# Fitting a minibinder to a plant leucine-rich repeat surface

How does a helical binder cover exposed aromatic rings while satisfying the polar groups around them? Rings offer nonpolar surface to pack against, whereas amides and charged side chains need partners to replace any water they lose. Both kinds of chemistry meet at this site on a Brassicaceae protein, a leucine-rich repeat-containing N-terminal plant-type domain-containing protein.

Target sequence: MSSPQLSKLDFSYNDFSGHIFQGLGRCLRLSVLRAGFNNLSGEIPSDIYNLSKLEQLFLPANQLTGKIDNNITRLKKLTSLELYFNHLEGEIPMDIGKLSSLQLHINNLTGLRALAF

Starting minibinder, 68 residues: MTREELRELAAEVFAEKFEEYADDERKAISYAAKRSVRAIIDKGEDPDYAFDIVLEVAEDFLDELEAQ

Every structure and every effect on binding described here comes from computation, not experiment.

The starting binder engages the target with two helices. From helix 2, Ile29, Ser30 and Ala33 gather around target Phe85, Val37 meets target Tyr13 and Phe37, and Arg26 and Lys34 supply hydrogen bonds. From helix 3, Pro47, Phe51, Leu55 and Ala58 lie along the target's aromatic residues, and Asp48 pairs with target Arg34. Each variant is built from and compared with the working design, meaning the best one so far.

## E25I

E25I is predicted to tighten the binder's hold on the target. Glu25, in binder helix 2, has no stable partner, whereas isoleucine rests against target Leu115. Binder Arg26 also reaches that leucine, binder Ile29 meets target Ala116, and binder Asp63 forms a salt bridge with target Arg113. A nonpolar side chain plausibly suits this end of the target better than a carboxylate does. E25I enters the working design.

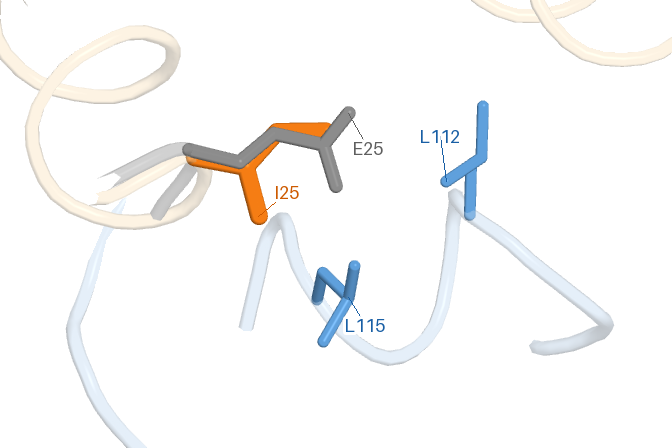
E25I near target Leu112 and Leu115, with the old side chain in gray, the new one in orange and target residues in blue. Here and below, any dashes link polar atoms that lie close in one sampled model; a bond that most other predictions lack is treated as absent in the text.

## I41F

I41F is likely detrimental to binding. Ile41, in binder helix 2, only grazes target Tyr13, and phenylalanine makes no lasting contact at all. Neighboring rings need a suitable geometry to stack, which this position may not provide. Ile41 stays.

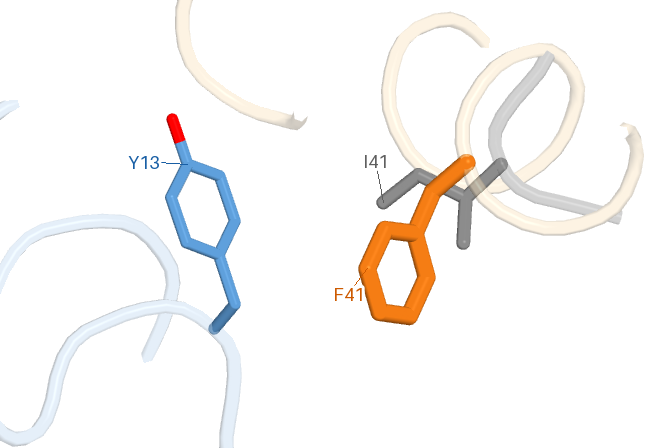
I41F beside target Tyr13.

## A33W

A33W is expected to make the design a much looser binder. Ala33, in binder helix 2, sits against target Phe85; with tryptophan there, the binder cannot be placed reliably. The new contacts are therefore unknown, although an indole may simply be too large for a space that holds a methyl group. The substitution is dropped.

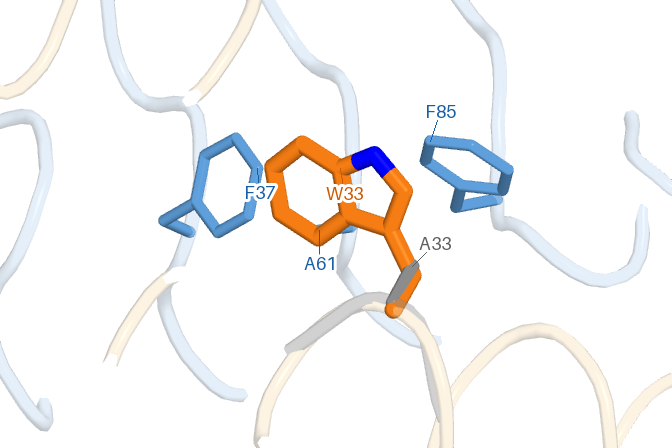
A33W overlaid on the working design's pose, with target Phe37, Ala61 and Phe85.

## E66H

Built from the working design, the E66H variant is predicted to be the weaker binder. Glu66, in binder helix 3, lies against target Leu112, hydrogen-bonds to its backbone and forms a salt bridge with target Arg113. Histidine keeps none of this, probably because it lacks the negative charge. Binder Arg26, Ile29 and Leu65 also lose their packing on target Leu115, Ala116 and Leu112, respectively. Glu66 is retained.

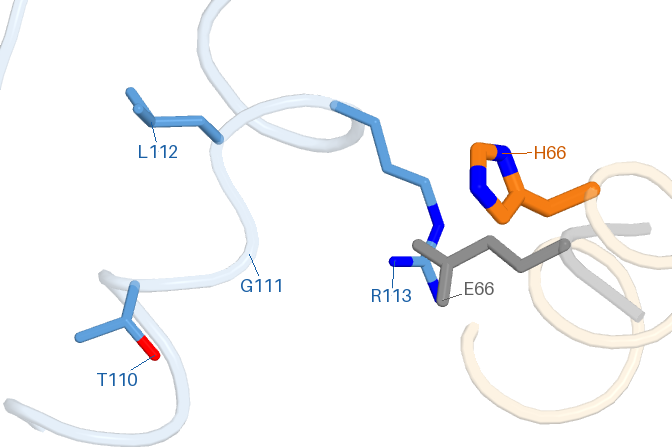
E66H alongside target Thr110, Gly111, Leu112 and Arg113.

## S30G

In the model, S30G seems to leave complex formation essentially unaffected. Ser30, in binder helix 2, hydrogen-bonds to the backbone of target Phe85, while glycine has no persistent contact. The salt bridge from binder Glu66 to target Arg113 disappears too. These losses do not explain the neutral result, though exposed polar interactions often gain little over contact with water. Ser30 remains.

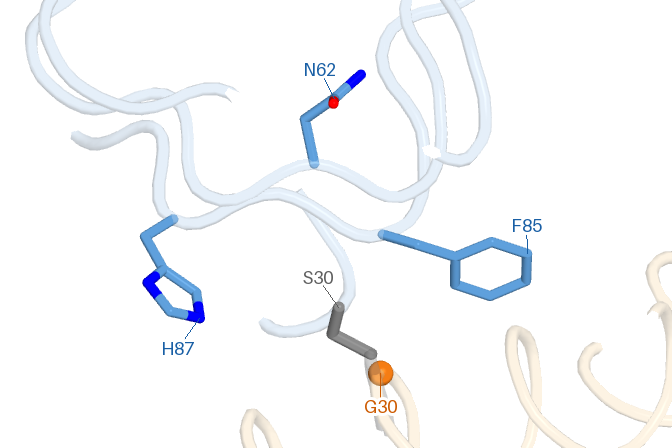
S30G with target Asn62, Phe85 and His87.

## E66R

E66R is classed as affinity-reducing in the prediction. Arginine packs against target Leu115 but gives up glutamate's interactions with target Leu112 and Arg113. Binder Asp63 loses its salt bridge to that arginine, and binder Arg26 and Ile29 part from target Leu115 and Ala116. Together with E66H, this suggests that an acid suits the position, next to a positive charge on the target. The variant is set aside.

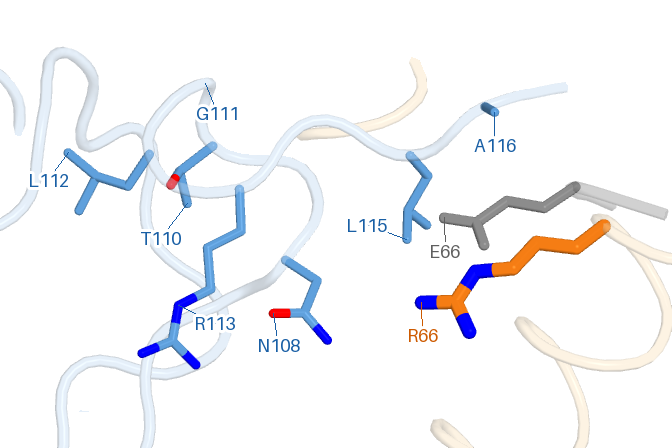
E66R among target residues including Leu112, Arg113, Leu115 and Ala116.

## E59D

E59D leaves the binder's predicted hold about as it was. Glu59, in binder helix 3, hydrogen-bonds through its backbone to target Arg113, and the shorter aspartate forms a salt bridge with the same residue. Trading one polar link for another apparently brings little, so Glu59 stays.

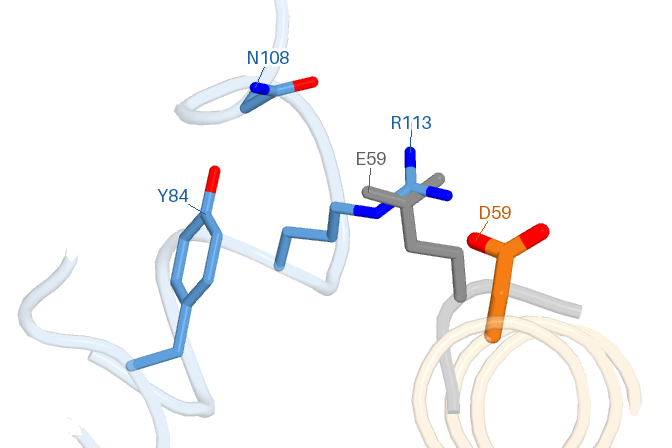
E59D near target Tyr84, Asn108 and Arg113.

## A33V

A33V is predicted to be strongly detrimental to binding. Where binder Ala33 fits against target Phe85, valine yields no trustworthy arrangement of the complex. Valine is far smaller than tryptophan, so the shared outcome suggests that there is almost no spare room here. Ala33 is kept.

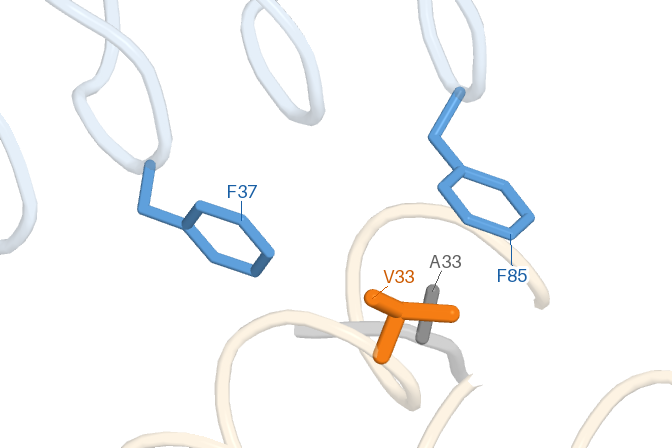
A33V beside target Phe37 and Phe85.

## F51A

F51A is expected to make the design a tighter binder. Phe51, in binder helix 3, contacts target Phe37, Phe58, Pro60 and Phe85; alanine instead touches target Tyr13 and Phe37. Binder Ile25 and Arg26 also let go of target Leu115, and binder Ile29 of target Ala116.

The contacts alone do not account for the gain. One possibility is that the large ring crowds an already aromatic surface, and a methyl group lets the helix settle more comfortably. F51A joins E25I in the working design.

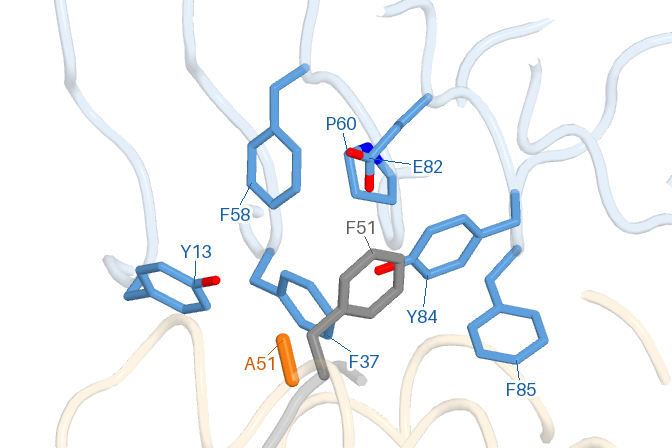
F51A facing target residues including Tyr13, Phe37, Phe58, Pro60 and Phe85.

## R26D

R26D seems to strongly disfavor formation of the modelled complex. Arg26, in binder helix 2, now leans on target His87 and hydrogen-bonds to the backbone of target His87 and Leu88. Aspartate preserves only the packing. Backbone carbonyls that accept hydrogen bonds from arginine would be poor neighbors for a carboxylate, so the new charge may itself be costly. The substitution is rejected.

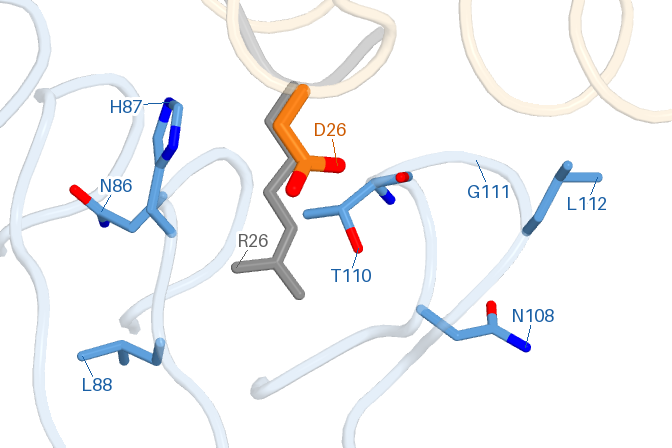
R26D near target residues including Asn86, His87 and Leu88.

## A58G

A58G is computed to be affinity-enhancing. Ala58, in binder helix 3, presses against target Phe85, which glycine only brushes. Glycine usually costs helix stability, but removing the methyl group may give the target ring room to sit better among its other binder neighbors. A58G is carried forward with E25I and F51A.

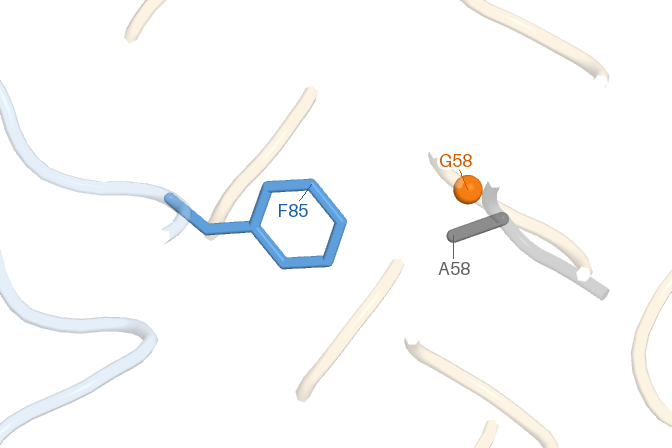
A58G next to target Phe85.

## V37H

V37H leaves the binder's predicted hold much looser. Like valine, histidine at this helix 2 position contacts target Tyr13 and Phe37, but the binder shifts. Binder Asp48 gains packing on target Tyr13, and binder Val54 on target Phe37. Meanwhile, binder Lys34 loses its packing on target Asn38, and binder Arg38 and Ile41 lose their links to target Tyr13. The larger, more polar ring probably fits only by displacing the surrounding interface. Val37 stays.

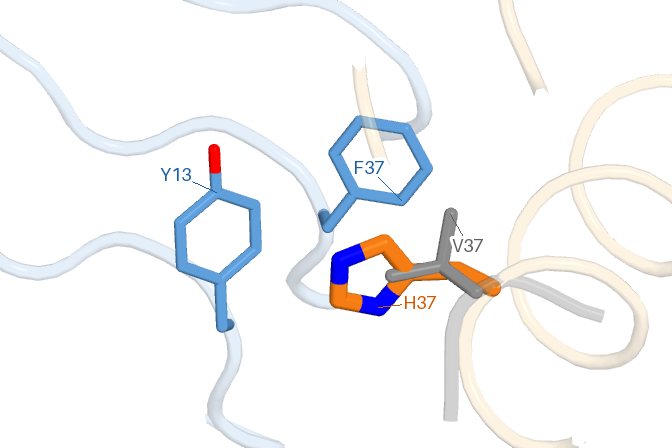
V37H with target Tyr13 and Phe37.

## D48K

D48K is expected to be highly detrimental to binding. Asp48, in binder helix 3, hydrogen-bonds to target Tyr13 and forms a salt bridge with target Arg34. Lysine merely skims the tyrosine and presumably faces repulsion from the arginine. Binder Lys34 exchanges a hydrogen bond to the backbone of target Asn38 for a salt bridge with target Asp15, which does not make up the loss. Asp48 is retained.

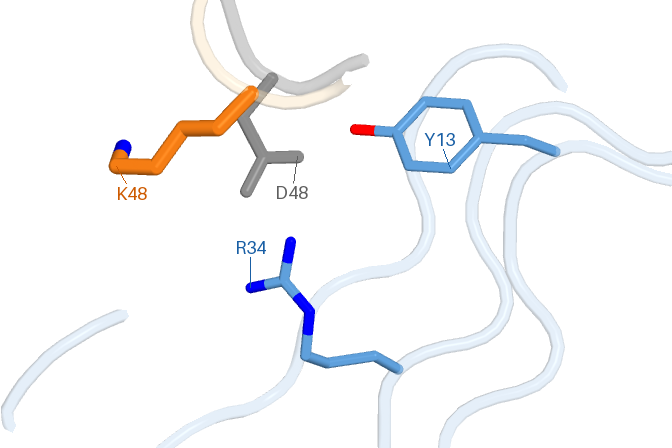
D48K beside target Tyr13 and Arg34.

## R26V

R26V is predicted to make the binder neither tighter nor looser. Valine keeps the packing on target His87 and loses arginine's backbone hydrogen bonds, just as aspartate does. Since the same loss is tolerated here, the R26D penalty more likely comes from introducing aspartate than from removing those bonds. The working design is unchanged.

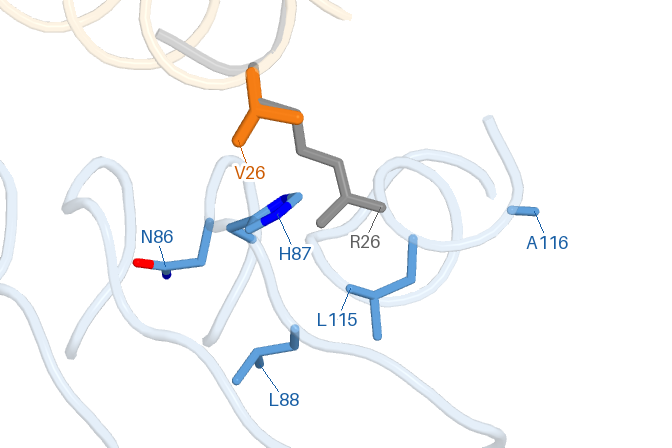
R26V with target Asn86, His87, Leu88, Leu115 and Ala116.

## G58T

The G58T variant is modelled as a weaker binder than the working design. Threonine restores packing on target Phe85, while binder Ser30 loses contact with target Ala61. Both alanine and threonine touch the ring more than glycine does and both fare worse, supporting the idea that it needs clearance. Gly58 stays.

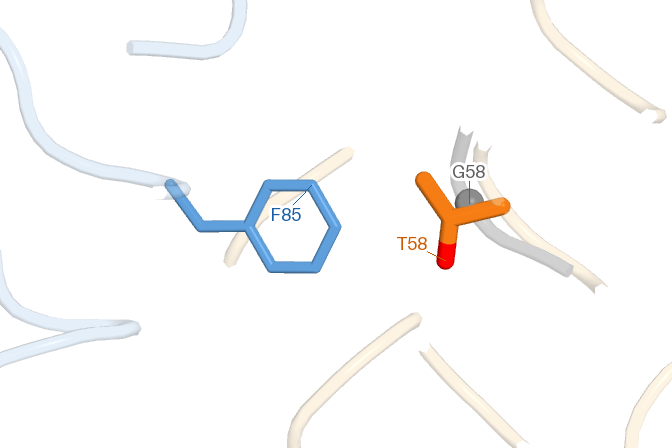
G58T next to target Phe85.

## D42N

D42N appears to have little effect on predicted complex formation. Neither aspartate nor asparagine at this helix 2 position engages the target consistently, which fits the indifference to charge. Binder Ile25 regains contact with target Leu115, without a clear benefit. The substitution is not adopted.

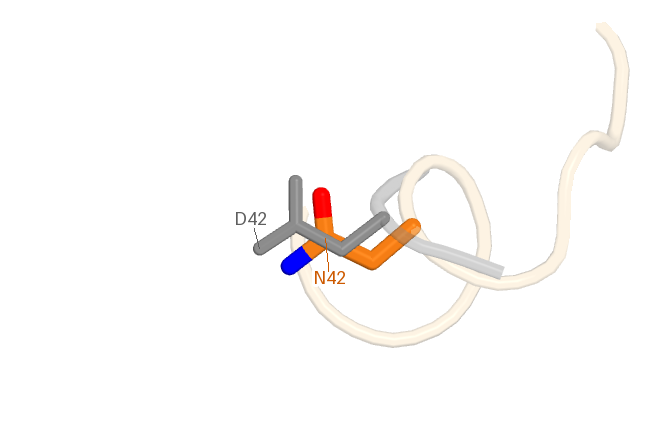
D42N, with no target residue close enough to be drawn.

## A33I

A33I falls into the strongly affinity-reducing class by prediction. The packing of binder Ala33 on target Phe85 gives way to a complex too uncertain to interpret. Isoleucine, valine and tryptophan are all hydrophobic and all larger than alanine, which points to size as the common problem. Ala33 remains.

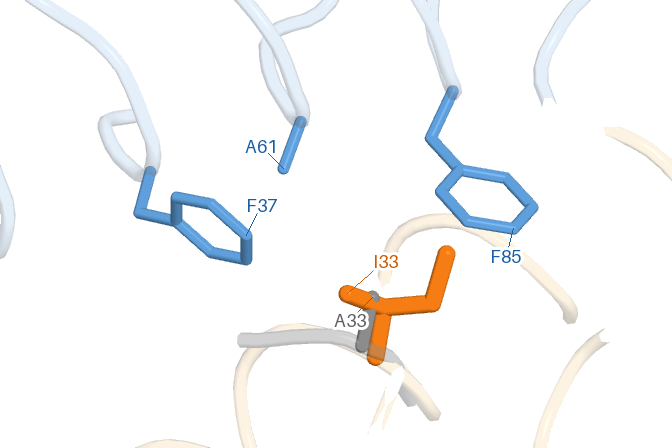
A33I among target Phe37, Ala61 and Phe85.

## F14W/R26W

F14W/R26W is predicted to leave the binder with a tighter hold. In binder helix 1, Phe14 has no regular target contact, but Trp14 reaches target Phe85. In helix 2, Trp26 gives up arginine's backbone hydrogen bonds, spreads across target Asn86, His87 and Leu109, and hydrogen-bonds to that histidine. The binder shifts, and its Lys34 loses the hydrogen bond to the backbone of target Asn38.

An indole offers both a broad face and a hydrogen-bond donor, which may suit this partly aromatic, partly polar patch. Neither substitution is tested alone, so the gain belongs to the pair, and both are kept.

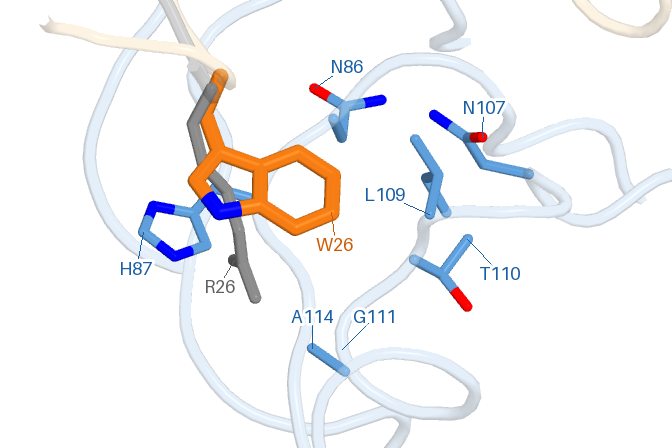
R26W with target residues including Asn86, His87 and Leu109.

## The resulting design

The best design overall is F14W/E25I/R26W/F51A/A58G. It is predicted to bind far better than the starting design, and its interface is modelled with confidence.

Final sequence: MTREELRELAAEVWAEKFEEYADDIWKAISYAAKRSVRAIIDKGEDPDYAADIVLEVGEDFLDELEAQ

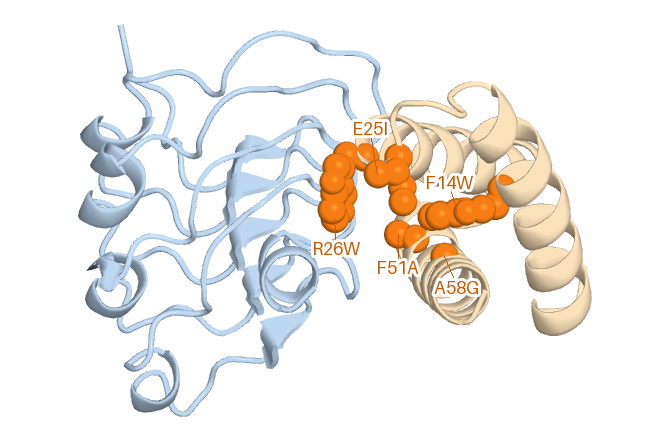
The whole final complex, with the target in pale blue, the binder in pale orange and side chains that differ from the start as orange spheres.

## What this target wants from a binder

The predictions favor a binder that surrounds the target's aromatic rings while leaving them room. Binder Trp14, Ile29, Ala33 and Leu55 enclose target Phe85. Binder Val37 and Ala51 cover target Tyr13 and Phe37, with binder Ile41 and Pro47 also meeting the tyrosine. Compact side chains do best at the central binder positions: alanine at 33 and 51, glycine at 58 and valine at 37. Tryptophans are favored as a pair at 14 and 26. Isoleucine at 25 helps when introduced, although its direct contact is absent from the final interface.

Around this core, the predictions favor matching charges, most clearly binder Asp48 opposite target Arg34. Binder Lys34 and Asp63 pair with target Asp15 and Arg113, though neither is tested by substitution. Glutamate is preferred to histidine or arginine at binder position 66, even though it too lies outside the final interface.

The changes to avoid in the binder, according to the predictions, are above all anything larger than alanine at 33, histidine at 37, lysine at 48 and aspartate at 26, followed by threonine at 58 and phenylalanine at 41.